# Fitting a helical minibinder to an arginine-rich surface

The site considered here, on a putative ATP-grasp superfamily ATP-dependent carboligase, sets numerous arginines beside a stretch of proline, threonine and aromatic residues. A binder must accommodate both kinds of surface while repaying the cost of stripping water from charged groups. All structures and binding outcomes described here come from calculation, not experiment.

Target sequence: MRARSQSNSSAVLIAAISGRALAAAARRAGYRALVADFFCDDDTRALAERTAMLPGDLHKGIDPDRIISTLTKLSNREEPLALICGSGFERLPGLIDTLAARFPLAGCAGDSIRRVKDPERFAADCAELGIPHPEIRRQRPDDPHNWLLKRDGGAGGTHIGRANGDAAAPGRYFQRFVEGSSVSALFVGDGSQAHVVGFSRQFASPTTAAPYRYGGAVRLRRLDRKDAVTIESWLSLLTRRCNLVGLCSADLIRNAQGYHLLEINPRPGATLDIFDADEASPMEAHLDAARGKPIRLPVFSDCMASMIAYTDRPLESFPQIDWPGWAADRQAAGTKLRAGDPVCTIFARGPNIRAARQTLNARARELKRQWAGGIRP

Starting minibinder, 65 residues: MKMTIAERVEILNKDLRSAFEEFVEAVEDHYRESGEIDREILEVEVQQLKQDIKDDIEEFIEDIE

Folding the sequences together gives this model.
Amino acid sequence: MRARSQSNSSAVLIAAISGRALAAAARRAGYRALVADFFCDDDTRALAERTAMLPGDLHKGIDPDRIISTLTKLSNREEPLALICGSGFERLPGLIDTLAARFPLAGCAGDSIRRVKDPERFAADCAELGIPHPEIRRQRPDDPHNWLLKRDGGAGGTHIGRANGDAAAPGRYFQRFVEGSSVSALFVGDGSQAHVVGFSRQFASPTTAAPYRYGGAVRLRRLDRKDAVTIESWLSLLTRRCNLVGLCSADLIRNAQGYHLLEINPRPGATLDIFDADEASPMEAHLDAARGKPIRLPVFSDCMASMIAYTDRPLESFPQIDWPGWAADRQAAGTKLRAGDPVCTIFARGPNIRAARQTLNARARELKRQWAGGIRP
Amino acid sequence: MKMTIAERVEILNKDLRSAFEEFVEAVEDHYRESGEIDREILEVEVQQLKQDIKDDIEEFIEDIE
């Protein structure tokens, strides 16, 4: 046996607000991960060969003046196989292009991000391609209760919510509210066609103060075949129109009229955790798409779910607990927590959605007992 | 190895029962925590139960086709 074959795996350079999911995906695909993110938490340090603090912060975003030196230092004179940019660059498409001049970018270029995140351009593209998409306006509508107020270049949770008396302003727009259930599609664009990895649905972890607080997501085993084919055809049209490359996600609403496409996020997102697999990897598909190689996607025969476990009460000092293998984003011992603060992410699998969610809930209760002091009956 | 329709129906019935039991437990947990059930929390839990049931039924239909 030759020990040096293990040390020859390629490195992937990751820059994101949070890099843990990308690091896990890179590691599972057999790559060494070099990660710059805002957190550098223990999970990321355990998965990555090296970590560095990404310059900037959650409020100001990524500092464009210092990121090149940070990534150069993180590479440590090694040429990475690829640079993967996660969340945080949606309002910085020019920075993506600057990084691509210095590093081998795998993913959407700046022009693709500009096109898909410009609300007027995106709406026009959908209309021209026959893709159902809610009406958008820059001017305040006469019936604001039926509209959402959104920001240009928004990512993930940057929507402001129902419009009321809000005035029109630069960098904001109104989108017609569409009733229905949320579905997300994870896909890989190759510049010509979209290859759907799968679909997911979010669920809430309600409290009196925040009845719609984010709870988690479940990977659906499949959608109705006709619907899945239709959605993939829409995403292929947009992939060609916008030159989408690598992992992307699409947010949709399903109602009695069918599916409506709300937005595309042109980068790997938070749901990557529930779509990762041992044999065919979304990470490998991302890299292959960026290099013009044939794409191989996982086939799922089960459901996977994740959720955030929150603390119900304040903790002056989070205790040392025995972390199981199905927990991530693990809170450090000694940390002071307020009621409602996140403690960790919990994963579960099952043969169907119900089984996966039931296991997830049981695991959350088990962990909660550990930090609550293990109350005995 | 291919399950019969009767076996698939049995799995669906188990899944629907489990969804309802989880809903009941979630509502009871909210009551234990606050001493009452907030109407908005109940509405969220009902909508999640409805969605769980829809998802289970749609998966069942796809499995028999």

The binder meets the target with two helices. Each trial modifies the best design so far, and its substitutions are carried forward only where stated.

## 1. E59F

Binder E59, in the second helix, rests against target R221. Replacing it with phenylalanine leaves predicted binding about the same. The ring only grazes R221, which suggests that the original contact contributes little.

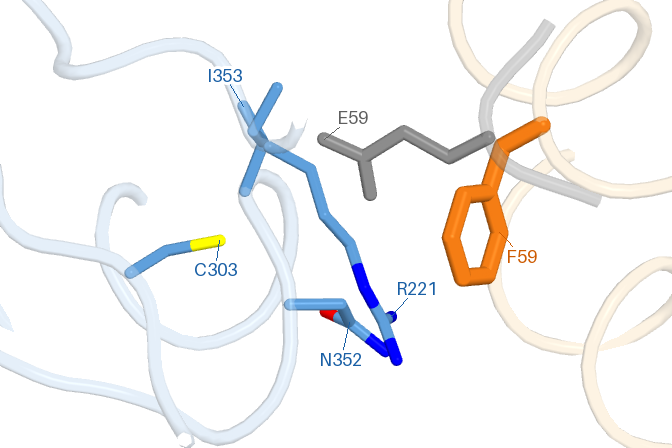
E59F near target R221, C303, N352 and I353, with the old side chain gray, the new one orange and target residues blue. These views use one predicted model apiece and draw its polar contacts as dashes; a bond that most other predictions lack is treated as absent in the text.

## 2. E33P

Proline replaces E33, a first-helix glutamate close to the like charge of target D312. The calculation has no clear preference. P33 makes no lasting contact, and salt bridges to target R365 and R354 disappear, perhaps cancelling any relief from repulsion.

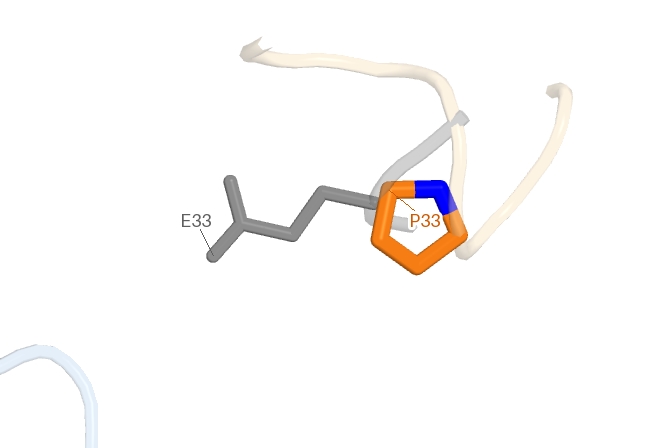
E33P, with the old binder laid onto the new pose and no target residue near enough to draw.

## 3. E58A/E59R

In the second helix, E58 forms a salt bridge with target R254, while E59 lies against target R221. The double substitution is predicted to diminish binding. The binder cannot be placed reliably, so its new contacts are unknown. Removing two acids and adding a cation plausibly suits these arginines poorly.

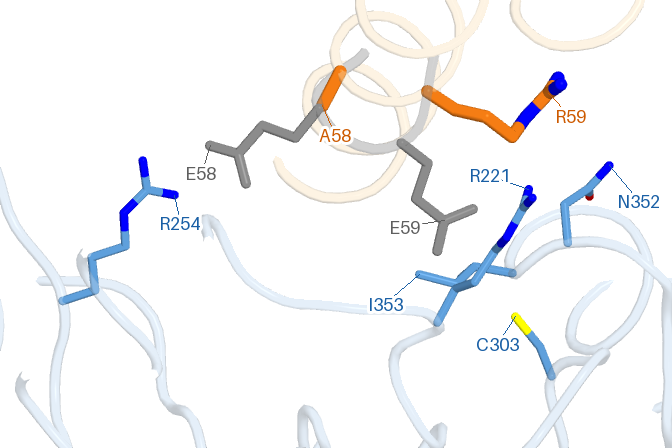
E58A/E59R with target R221, R254, C303, N352 and I353.

## 4. D15N/D38Y

First-helix D15 hydrogen-bonds to target N352, and D38, in the binder's loop, brushes target T208. This pair comes out about level in the prediction. N15 keeps the hydrogen bond and also meets target R354, while Y38 settles against T208, but the added packing appears to be worth little.

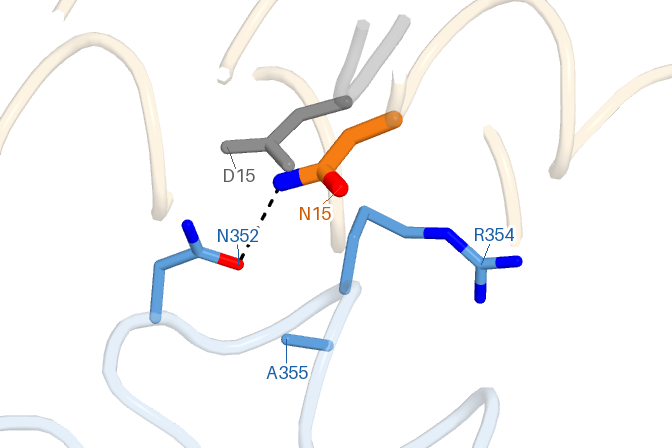
D15N beside target N352, R354 and A355.

## 5. D15N/Q48N

The substitution at D15, the partner of target N352, now accompanies a shortening of second-helix Q48, which contacts target F203 and A204 and hydrogen-bonds to the A204 backbone. The calculation favors the pair, and both are carried forward.

N48 retains the backbone bond, N15 trades N352 for packing against target R354, and binder E59 shifts from target R221 to N352 and the I353 backbone. The shorter amide may let the helix seat differently, although neither substitution is tested alone.

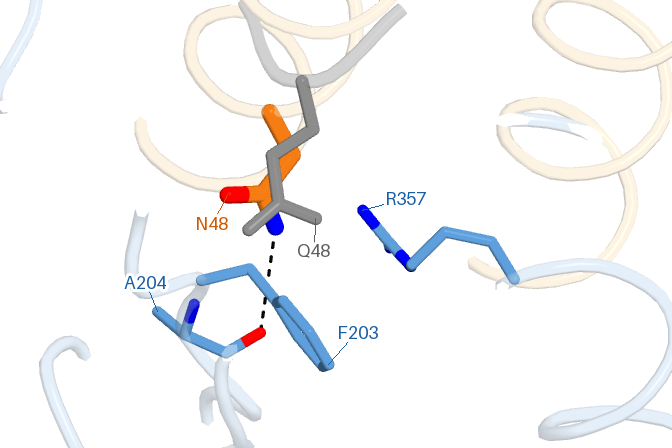
Q48N with target F203, A204 and R357.

## 6. E33V/Q51G

Binder E33 presses against the acidic target D312, while Q51, in the second helix, hydrogen-bonds to target S181 and touches R201. The variant comes out ahead in the prediction and becomes the best design so far.

V33 contacts D312 without a charge, the G51 backbone hydrogen-bonds to R201, and binder K54 reaches target R254. Reduced repulsion and a closer approach could both contribute, though the neutral result for E33P suggests that removing the charge does not guarantee a gain.

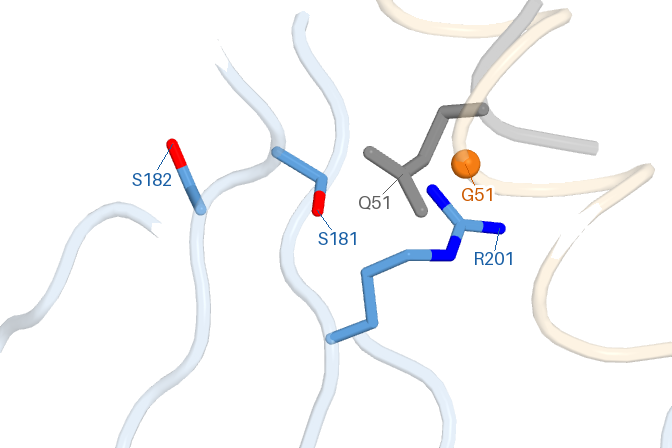
Q51G beside target S181, S182 and R201.

## 7. E22R/E59D/E62A

Three binder glutamates change together. First-helix E22 pairs with target R354 and hydrogen-bonds to N361, E59 contacts target N352 and I353, and second-helix E62 bridges target R221 and R222. The combination is disfavored by the calculation.

R22 now sits near the like charge of target R357, and A62 merely rests on R221. D59 gains a salt bridge to R221 and a bond to the R354 backbone, apparently too little to offset the lost ion pairs.

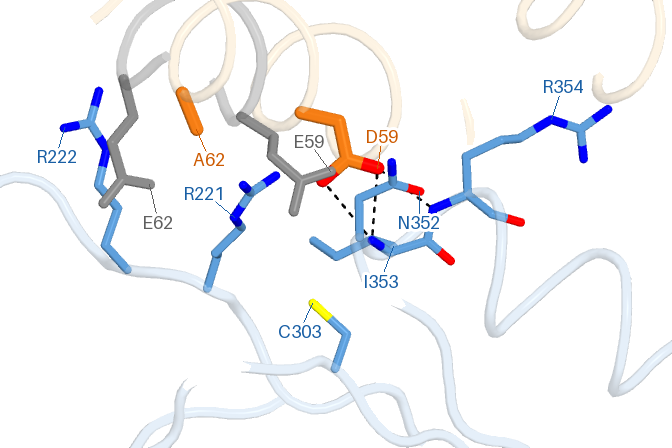
E59D/E62A with target R221, R222, C303, N352, I353 and R354.

## 8. S18P/H30E

Both positions lie in the first helix, where S18 hydrogen-bonds to target Q358 and H30 leans on target P206. These substitutions are predicted to diminish binding sharply. Neither new residue holds a contact, and binder N15, E22 and V33 each lose an interaction. Proline lacks the amide hydrogen that a helix needs and may distort this one, but its effect cannot be separated from that of H30E.

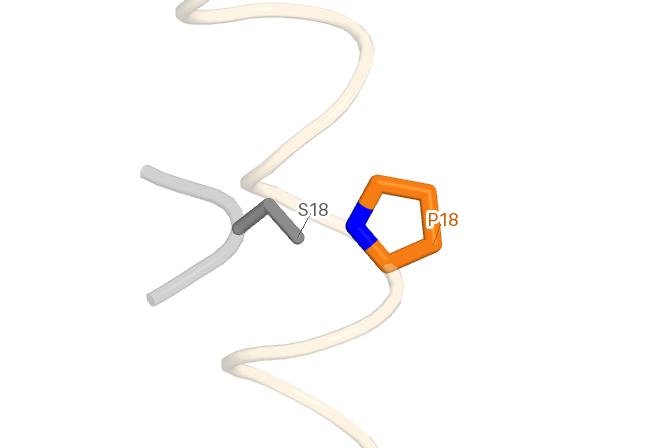
S18P, with the old binder superposed on the new pose and no target residue within drawing range.

## 9. E40K/D55Y

Along the second helix, E40 lies against target P211 and Y212, hydrogen-bonding to the latter, and D55 contacts target I353 and forms a salt bridge with R201. The pair comes out behind in the prediction. K40 scarcely reaches P211, while Y55 covers R201, L220 and I353 without the ion pair. Extra bulk seems a poor exchange for these polar interactions.

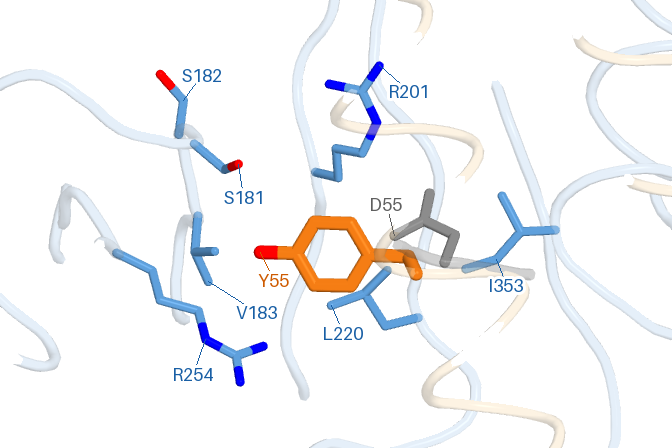
D55Y among target S181, S182, V183, R201, L220, R254 and I353.

## 10. E40Q/E45D

E40, the partner of target P211 and Y212, becomes an amide, and nearby binder E45, which touches target P206, loses a methylene. The calculation strongly disfavors the result. Q40 keeps only P211, D45 nearly leaves P206, and binder H30, V33 and K54 lose packing. Despite some new contacts elsewhere, the fit to this target loop appears sensitive even to conservative changes.

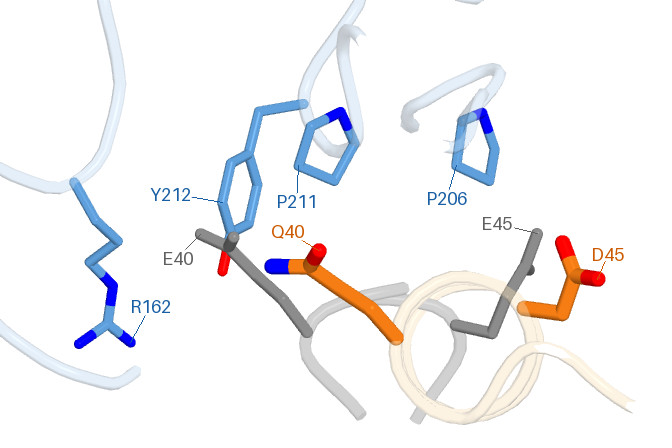
E40Q/E45D with target R162, P206, P211 and Y212.

## 11. D56S

Serine replaces D56, a second-helix residue in only glancing contact with target R354. This substitution is predicted to boost binding and is retained.

S56 is equally peripheral, but the first helix gains contacts: S18 hydrogen-bonds to target R354, A19 rests against it, and E22 pairs with target R357. Binder V33 loses its contact with target D312. The benefit is probably indirect, with a small neutral residue letting the arginines engage other partners.

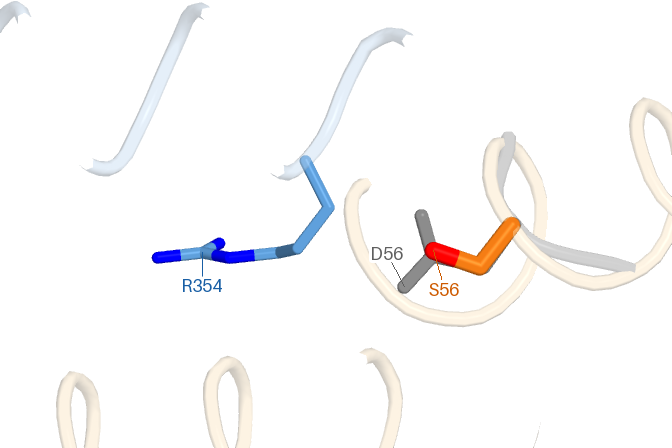
D56S beside target R354.

## 12. A19L/D52E

First-helix A19 touches target R354, and second-helix D52 forms salt bridges with target R201, R354 and R357. Enlarging both puts the design behind in the prediction. L19 still meets R354, but E52 loses R201 while touching target I353, and binder E22 and E25 each lose a salt bridge. The larger side chains may disturb a closely spaced charge network.

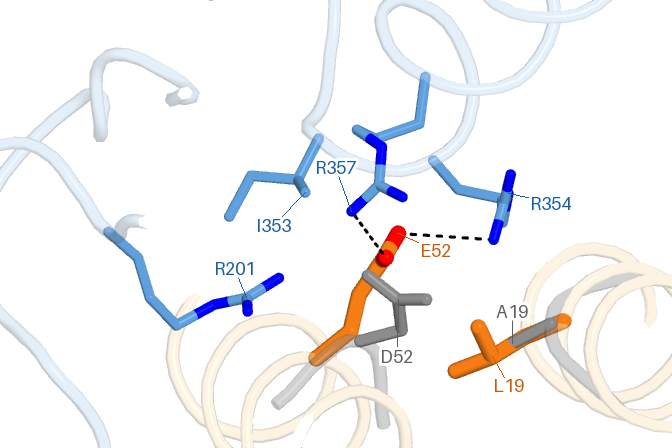
A19L/D52E with target R201, I353, R354 and R357.

## 13. Q47F

Phenylalanine takes the place of second-helix Q47, which skims target G180 and S181. It is disfavored by the calculation. The ring only brushes target F177 and E179, and binder E62 loses its salt bridge to target R222. A likely interpretation is that the aromatic group finds nowhere to bury itself.

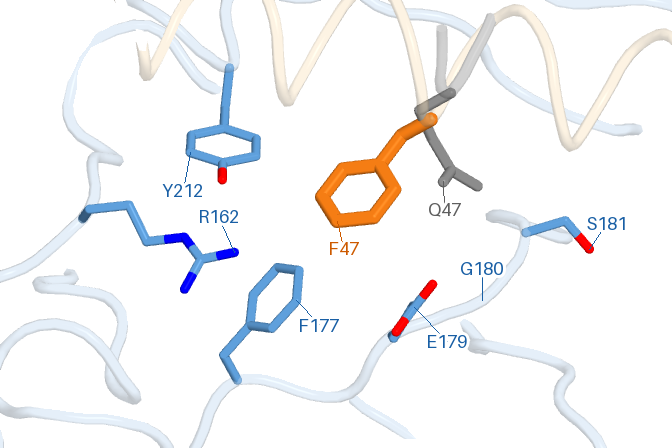
Q47F near target R162, F177, E179, G180, S181 and Y212.

## 14. D29H/S34E/E58D

In the best design so far, first-helix D29 and S34 and second-helix E58 all lack a persistent target contact. The triple substitution comes out ahead in the prediction, and all three are kept.

H29 hydrogen-bonds to target D312, E34 just reaches target T208, D58 remains unengaged, and binder Q47 settles against target G180. Offering D312 a hydrogen-bond partner is a plausible explanation, but the individual contributions are unresolved.

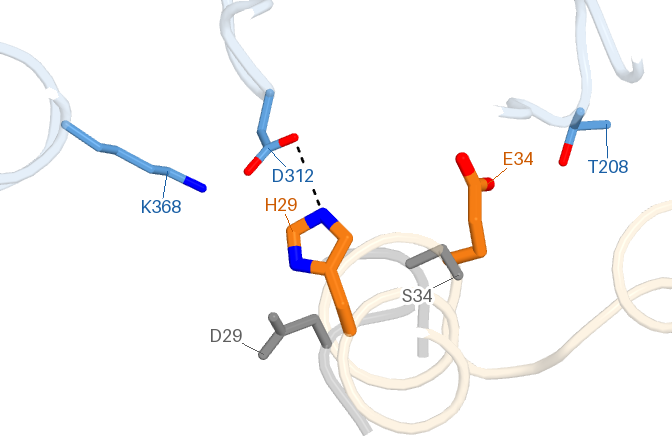
D29H/S34E with target T208, D312 and K368.

## 15. I41V/E45Q

In the second helix, I41 spans target P206, T207 and P211, and E45 also meets P206. Predicted binding is essentially unchanged by the pair. V41 gives up P211, but both new residues stay on P206, suggesting that reach matters more than charge at position 45.

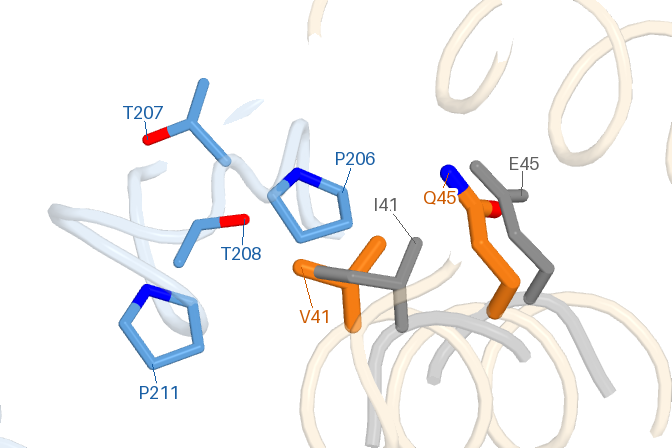
I41V/E45Q against target P206, T207, T208 and P211.

## What the predictions favor

The best design overall carries D15N/D29H/E33V/S34E/Q48N/Q51G/D56S/E58D. It comes out far ahead of the starting design in the prediction, with a confidently modelled interface.

Final sequence: MKMTIAERVEILNKNLRSAFEEFVEAVEHHYRVEGEIDREILEVEVQNLKGDIKDSIDEFIEDIE

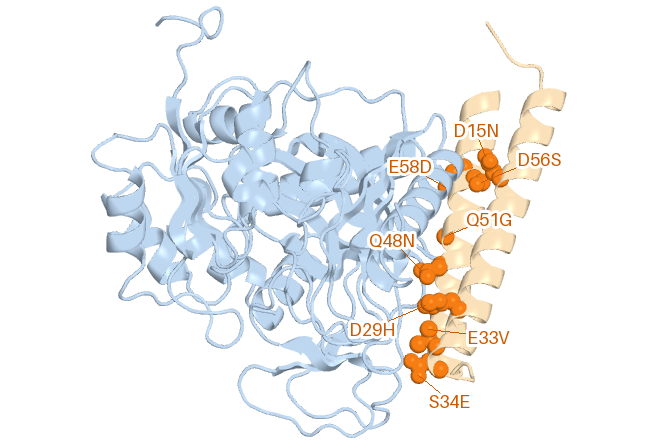
The final complex, with the target pale blue, the binder pale orange and side chains that differ from the start as orange spheres.

The predictions favor acids that directly engage the target's arginines: binder E22 and D52 at R354 and R357, D52 and D55 at R201, and E62 and D63 around R221 and R222. At the target loop from P206 to Y212, they favor packing by binder H30, I41, V44 and a glutamate or glutamine at position 45, with E40 hydrogen-bonding to Y212.

Compact residues suit the middle of the second helix, namely S56 and, on the evidence of combined substitutions, N48 and G51. Similarly combined evidence supports non-acidic residues at binder positions 29 and 33, opposite target D312. The disfavored variants, most with several substitutions, argue against swapping arginine-facing acids for cations, placing proline at position 18, loosening the loop contacts at 40 and 45, or adding bulk at 19, 47, 52 and 55.